Researcher: This site on the DUF2188 domain-containing protein of Legionella israelensis mixes nonpolar patches with charged side chains along a helix and nearby strands. How can a nanobody cover the former while accommodating the latter?

The target is: MKGKCYSKINDLKKEKRMEAYHVFPHETKGWEVRKTNAREASGYFKTKQAAIDSARALSQAEGIELFIHDRKNKIDEKR

The starting nanobody, numbered sequentially along its chain, is: QVQLVESGGGLVQAGGSLRLSCAASESISSFAAMGWFRQAPGPEREFVATIISEGGLTYYRNSVKGRFTISRDNAKNTVYLQMNNMKPEDTAVYYCAAMERGGGVYRGRYDYWGQGTQVTVSS

Here is the predicted structure of the unmutated complex.
């Protein structure tokens, strides 16, 4: 059965090809803005809108996409 | 209507320094971010630096990191770009831009732009 292995490989390739900014809720710091595969957040913000505003400014400056997530740091957003 | 006015452009020798100013007609803390972009002869305007209003976080194009510094003075409604160790490839028209707060993921662009100021770096 190769479906599980195939899906994992495709997810890794997809992440490698799509640099983006991500907005996540954070348990203690409000909301975090993070670039794909970055070890550290680009910033933390008290409100969701402030995080979205900041991520939008960064995504537009770099010309990369932006995704907003309602779940914590474990991401599986495919929309 | 929001107006952004750049100043401080001019001619500078390679290795020299120049400081650009961008005065806003409104409080700069009311924007989500302000930034500097530049356009040389060629098709594309490129990002240089941005400062995020919340927290004052700064971000730079890789080719200018360590040489350029974006800063702000909220009391004067002004954003600055200090450009040190300038190179001929920094020659461009520099534009100040501002992004409004609010909106969703798909709101595209910096909303307001200045008229531009010419920066020329001679060898």
């Amino acid at each position: 059965m190769k479906g599980k292995c195939y899906s994992k490989i495709n997810d890794l390739k997809k992440e490698k090809r799509m640099e983006a900014y991500h907005v996540f809720p954070h348990e203690t710091k409000g909301w975090e803005v993070r670039k794909t595969n970055a070890r550290e957040a680009s910033g933390y913000f008290k409100t969701k809108q402030a995080a979205i505003d900041s991520a939008r400014a960064l995504s537009q400056a770099e010309g990369i996409e932006l995704f907003i997530h309602d779940r914590k740091n474990k991401i599986d957003e495919k929309r | 209507q929001v107006q952004l006015v750049e100043s401080g452009g001019g001619l500078v020798q390679a290795g020299g320094s120049l400081r650009l100013s961008c005065a806003a007609s409104e409080s700069i803390s009311s924007f989500a971010a302000m930034g500097w972009f530049r356009q040389a002869p060629g098709p594309e305007r490129e990002f240089v630096a941005t400062i995020i209003s919340e927290g004052g976080l700064t971000y730079y194009r890789n080719s200018v990191k360590g040489r350029f510094t974006i800063s702000r003075d909220n009391a004067k409604n002004t954003v600055y770009l200090q450009m040190n160790n300038m190179k001929p490839e920094d020659t461009a028209v520099y534009y100040c831009a501002a992004m409004e707060r609010g909106g969703g993921v798909y709101r595209g662009r910096y909303d307001y732009w200045g008229q531009g100021t010419q920066v020329t770096v001679s060898s």

Modeller: All structures and outcomes here are computed, not measured. Each variant changes the binder and is compared with the incumbent, the best design so far.

Researcher: What about proline in place of Ile52, threonine in place of Leu57, aspartate in place of Gly102 and asparagine in place of Arg107?

Modeller: That variant is far less likely to bind, by the model. Ile52 originally lies against target Phe45, Ser54 and Leu58, and Gly102's backbone hydrogen-bonds to target Asp53 and Arg56. No reliable pose remains, and no single change can be blamed.

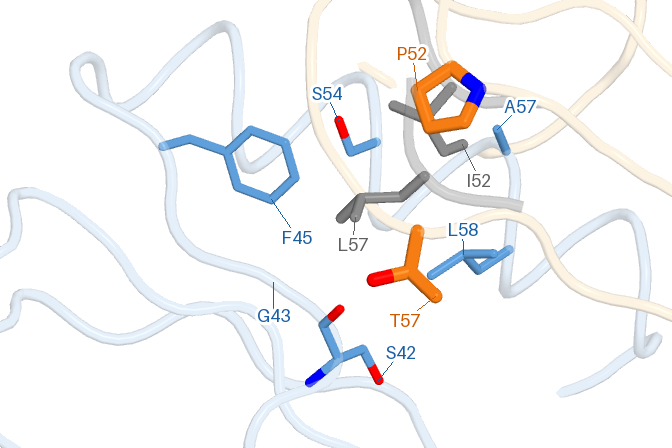
Proline in place of Ile52 and threonine in place of Leu57 (old gray, new orange), overlaid on the earlier pose near target Phe45 and Leu58 (blue). Here and below, any dashes link polar atoms that lie close in one sampled model; a bond that most other predictions lack is treated as absent in the text.

Researcher: Proline in place of Gly103 and arginine in place of Gly104?

Modeller: By the model, binding is much less likely. Gly103's backbone bonds to target Gln49 in the incumbent, while the variant cannot be placed confidently. This CDR3 stretch may need some flexibility.

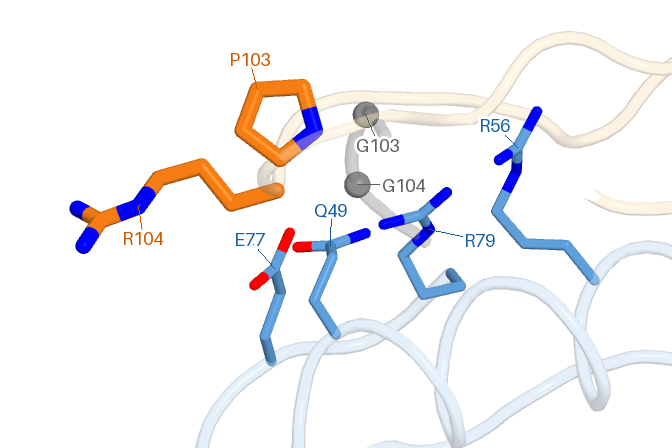
Proline and arginine in place of Gly103 and Gly104, near target Gln49 and Arg56.

Researcher: Glutamate in place of Met99?

Modeller: It is far less likely to bind, by the model. Methionine rests on target Arg56, Ala57 and Gln60, whereas glutamate yields no dependable pose. Burying a charge there is probably costly.

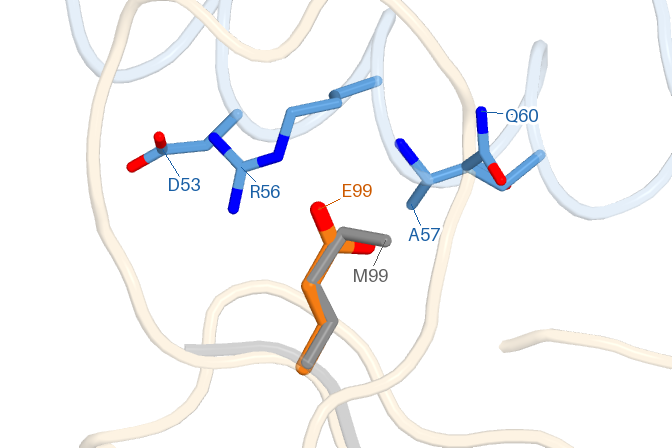
Glutamate in place of Met99, overlaid near target Arg56, Ala57 and Gln60.

Researcher: Serine in place of Val105?

Modeller: Predicted binding is weaker. Valine contacts target Leu66 and Ile68, but serine only grazes Ile68. That nonpolar contact seems useful in this loop.

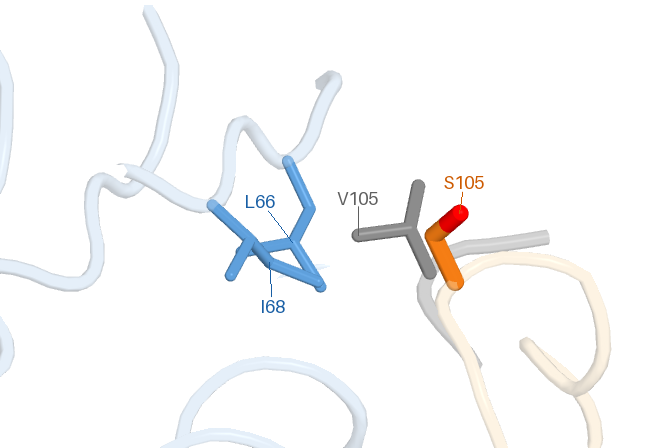
Serine in place of Val105, near target Leu66 and Ile68.

Researcher: Valine in place of Tyr59?

Modeller: This is predicted to bind more tightly and becomes the incumbent. Valine keeps this CDR2 position's contact with target Leu58 but gives up tyrosine's hydrogen bond to target Ser42's backbone. Binder Leu57 now settles against that serine, perhaps given room by the smaller residue.

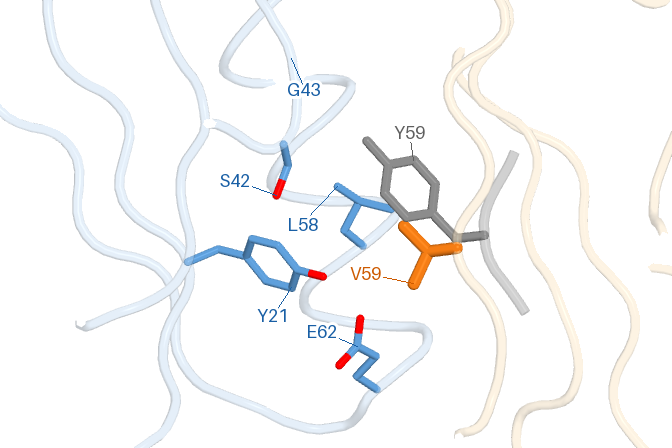
Valine in place of Tyr59, near target Ser42 and Leu58.

Researcher: Isoleucine in place of Met99 and serine in place of Gly104?

Modeller: Predicted binding tightens, so both carry forward. Isoleucine keeps target Arg56 and Ala57 but loses Gln60, while position 104 still only brushes Arg56. The contacts do not explain the gain.

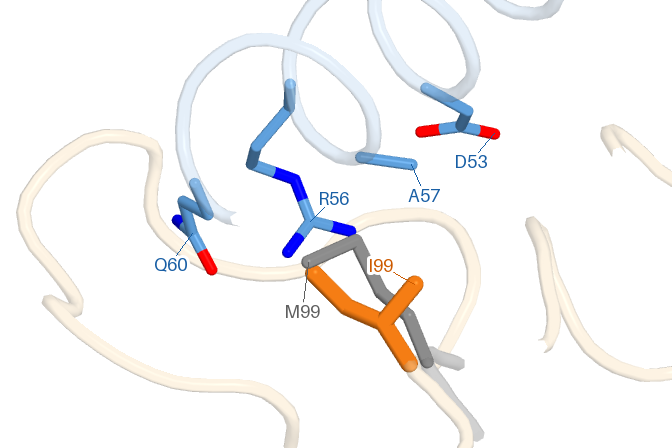
Isoleucine in place of Met99, near target Arg56 and Ala57.

Researcher: Aspartate in place of Glu100 and alanine in place of Arg101?

Modeller: The model makes binding far less likely. Glu100's backbone bonds to target Arg56, and Arg101 hardly reaches the target. Without a credible new pose, the cause is unclear.

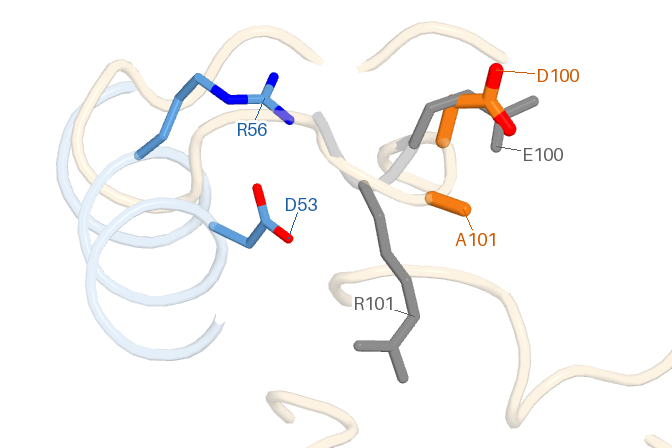
Aspartate in place of Glu100 and alanine in place of Arg101, overlaid near target Asp53 and Arg56.

Researcher: Arginine in place of Ala32 and aspartate in place of Gly103?

Modeller: This pair is much less likely to bind, by the model, and its placement is uncertain. Ala32, in CDR1, sits against target Asp53, and Gly103 skims target Arg56. Either larger residue might crowd the helix.

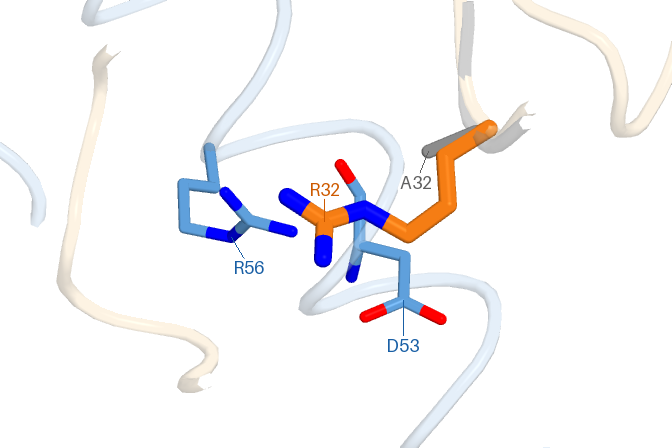
Arginine in place of Ala32, overlaid near target Asp53 and Arg56.

Researcher: Glutamine in place of Gly103?

Modeller: It is predicted to bind far more weakly. Glutamine makes fuller contact with target Arg56 than glycine does, so the cost may lie in the loop's backbone shape.

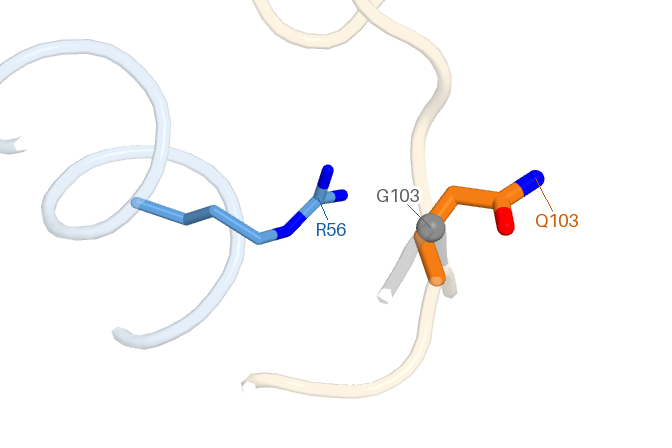
Glutamine in place of Gly103, near target Arg56.

Researcher: Phenylalanine in place of Ile52 and tyrosine in place of Val59?

Modeller: Binding is far less likely, by the model, with no trustworthy pose. Both old residues touch target Leu58. The starting design accommodates Tyr59, so phenylalanine's bulk is the likelier cause, though it is not isolated.

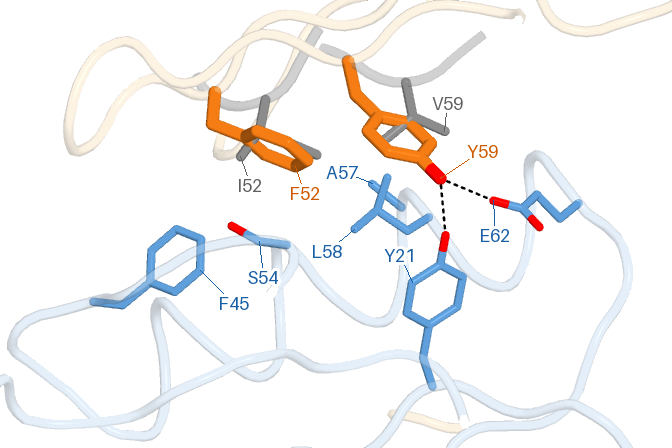
Phenylalanine in place of Ile52 and tyrosine in place of Val59, near target Phe45 and Leu58.

Researcher: Alanine in place of Ile52, glutamate in place of Leu57, leucine in place of Ile99 and serine in place of Gly102?

Modeller: Together they make binding much less likely, by the model. The old residues reach target Ser42, Phe45 and the helix, and no convincing pose survives. Lost nonpolar packing may contribute.

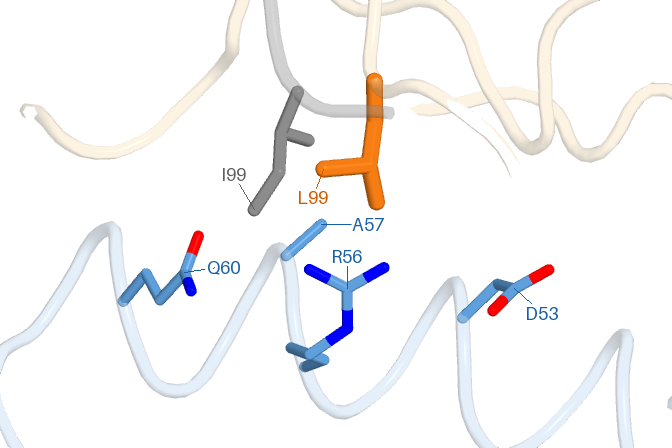
Leucine in place of Ile99, near target Arg56 and Ala57.

Researcher: Valine in place of Thr50, arginine in place of Glu100, threonine in place of Val105 and proline in place of Arg109?

Modeller: This variant is predicted to bind more tightly and becomes the incumbent. The backbone bond to target Arg56 passes from position 100 to Pro109, position 105 leaves target Leu66, and position 50 stays marginal. Binder Glu54 gains a bond to target Lys46's backbone, and binder Leu57 and Ile99 reach target Leu58 and Asp53 respectively, though some packing on target Ala61 and Glu62 goes. No change earns individual credit.

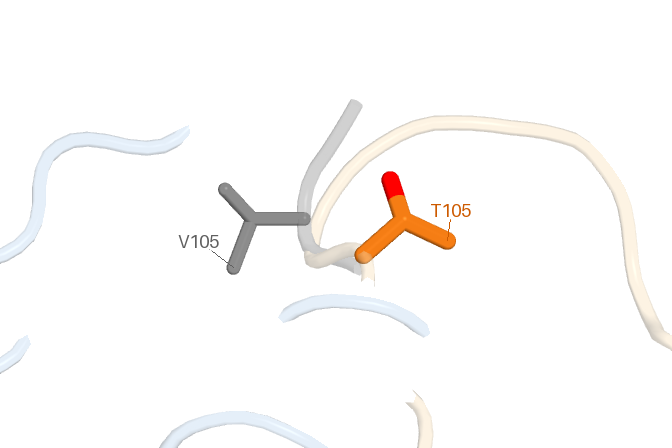
Threonine in place of Val105, with the old binder overlaid on the new pose and no target residue close enough to draw.

Researcher: Threonine in place of Ile99?

Modeller: Predicted binding is about the same, so isoleucine stays. Threonine keeps target Ala57 and trades packing on Asp53 and Arg56 for a hydrogen bond to Gln60, which may compensate.

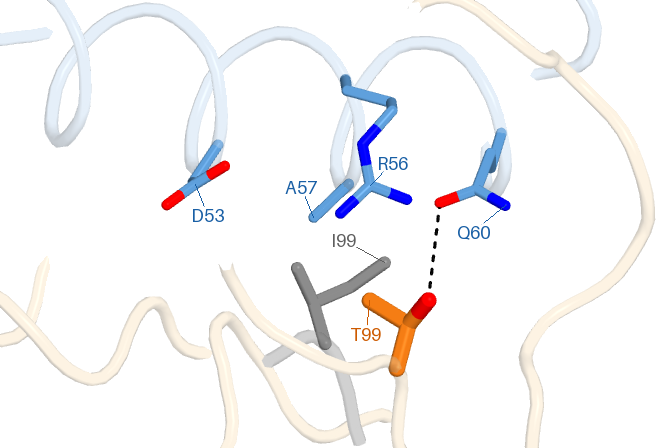
Threonine in place of Ile99, near target Ala57 and Gln60.

Researcher: Serine in place of Ile99 and histidine in place of Gly102?

Modeller: Much weaker binding is predicted. Histidine preserves the backbone bond to target Asp53, but serine scarcely reaches target Ala57. Losing isoleucine's packing may hurt, as may histidine's size.

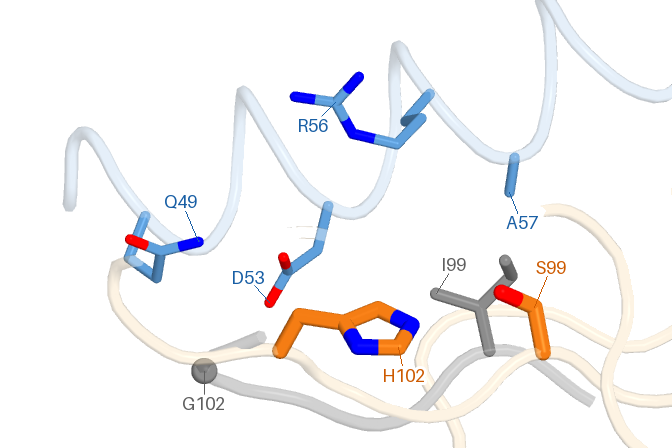
Serine in place of Ile99 and histidine in place of Gly102, near target Asp53 and Ala57.

Researcher: Arginine in place of Tyr110?

Modeller: It is predicted to bind far more weakly. Tyrosine lies on target Ala57 and Gln60 and hydrogen-bonds to Ala57's backbone. Arginine holds no lasting contact, suggesting the ring anchors CDR3.

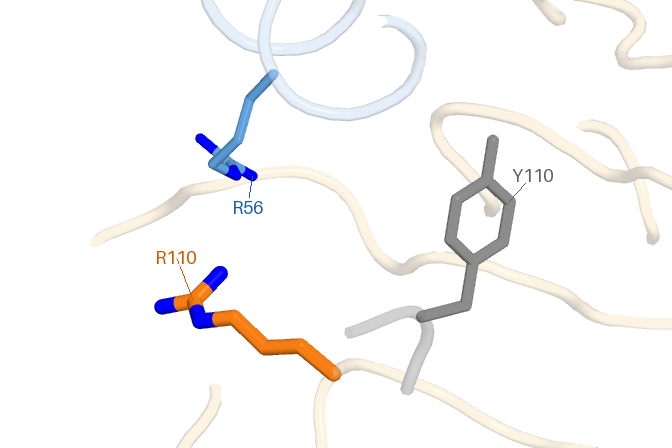
Arginine in place of Tyr110, with the old binder overlaid, near target Arg56.

Researcher: Isoleucine in place of Glu54?

Modeller: Predicted binding is essentially unchanged, and the incumbent stays. Both side chains touch target Phe45, so glutamate's bond to target Lys46 appears dispensable.

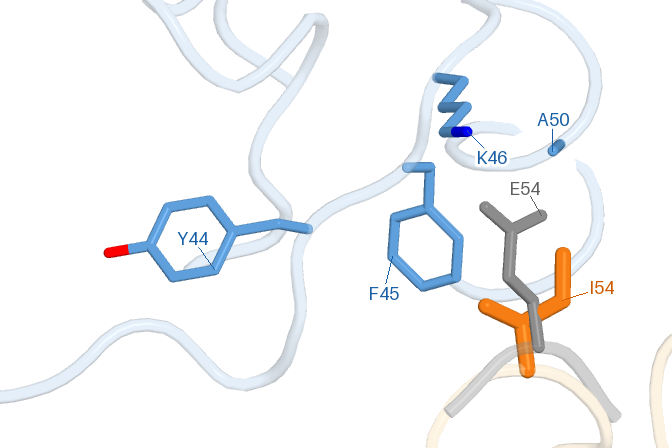
Isoleucine in place of Glu54, near target Phe45 and Lys46.

Researcher: Lysine in place of Ile52 and threonine in place of Tyr110?

Modeller: By the model, this is far less likely to bind and has no clear pose. Lysine would bring charge to target Phe45 and Leu58, while threonine removes the ring covering target Ala57. Both could contribute.

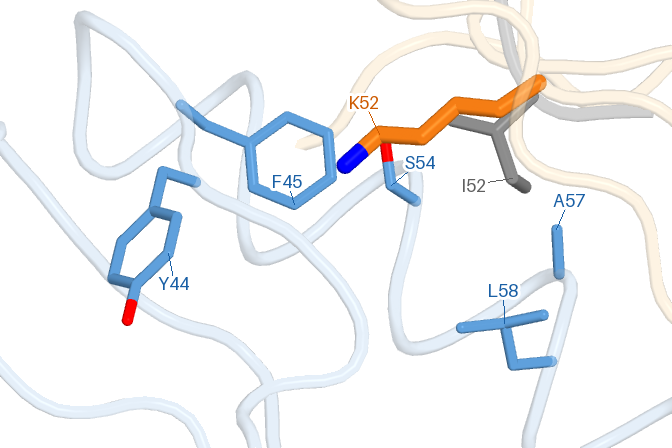
Lysine in place of Ile52, overlaid near target Phe45 and Leu58.

Researcher: Glutamate in place of Ile99 and threonine in place of Gly102?

Modeller: The prediction is much weaker binding. Threonine keeps the backbone bond to target Asp53, but of isoleucine's target contacts, glutamate retains only Ala57. Its charge may suit Asp53 poorly, though threonine could share the blame.

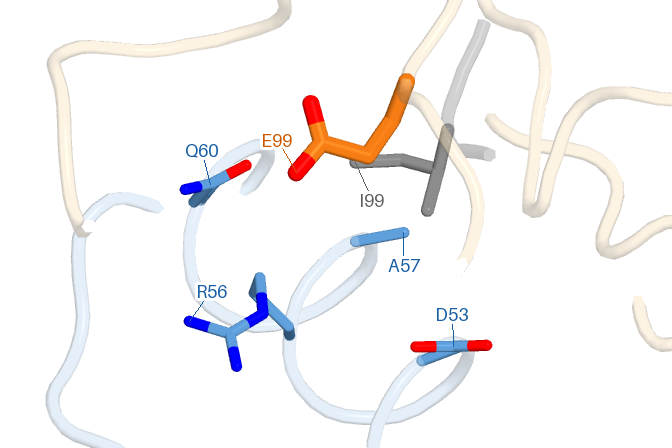
Glutamate in place of Ile99, near target Asp53 and Ala57.

Researcher: Threonine in place of Tyr110, alone?

Modeller: This is predicted to bind more weakly. Tyrosine's contacts with target Ala57 and Gln60 vanish, and threonine forms no stable replacement, again pointing to the ring and its hydroxyl.

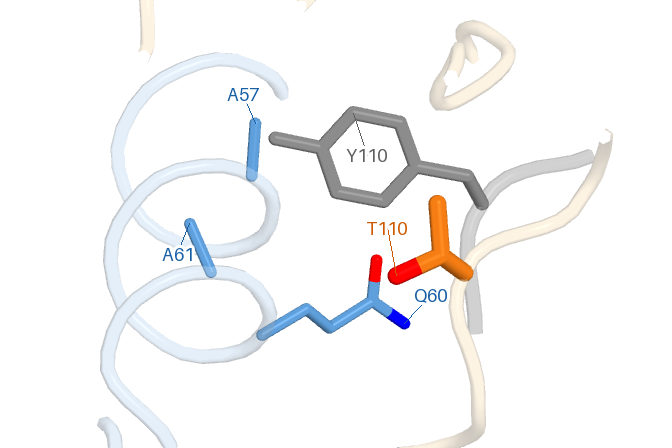
Threonine in place of Tyr110, near target Ala57 and Gln60.

Researcher: Which design is best overall?

Modeller: The incumbent carrying Val50, Val59, Ile99, Arg100, Ser104, Thr105 and Pro109. It is predicted to bind far more tightly than the start, with a confidently modelled interface.

Its sequence is: QVQLVESGGGLVQAGGSLRLSCAASESISSFAAMGWFRQAPGPEREFVAVIISEGGLTVYRNSVKGRFTISRDNAKNTVYLQMNNMKPEDTAVYYCAAIRRGGSTYRGPYDYWGQGTQVTVSS

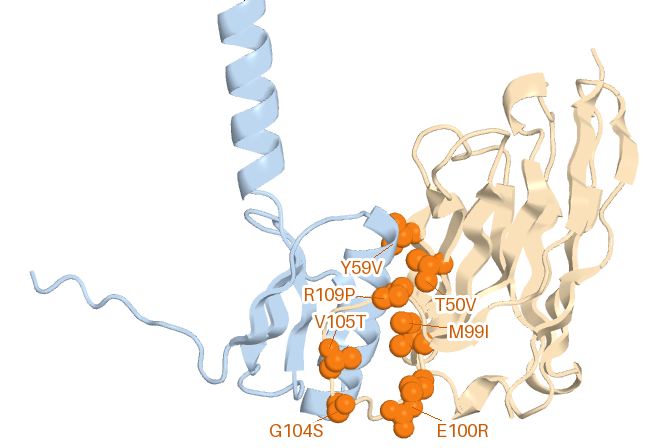
The final complex, with the target pale blue, the binder pale orange and side chains that differ from the start as orange spheres.

Researcher: What does this target want from a binder?

Modeller: The predictions favor moderately sized aliphatic side chains in CDR2: Ile52 against target Phe45 and Leu58, with binder Leu57 and Val59 alongside. Binder position 54 accepts glutamate or isoleucine.

On the helix, they favor binder Tyr110 over target Ala57 and Gln60, and an uncharged, beta-branched residue, isoleucine or threonine, at binder position 99. Binder Gly102 and Gly103 offer backbone bonds to target Asp53 and Gln49. In the final model, binder Tyr106 also covers target Leu66 and Ile68, and binder Arg107 and Asp111 form salt bridges with target Glu65 and Arg56 respectively, though no variant isolates these contacts.

The predictions argue against glutamate at 99, replacing Tyr110 or enlarging Gly103. Replacing Ile52 or Gly102 also looks risky, although that evidence comes only from combined changes.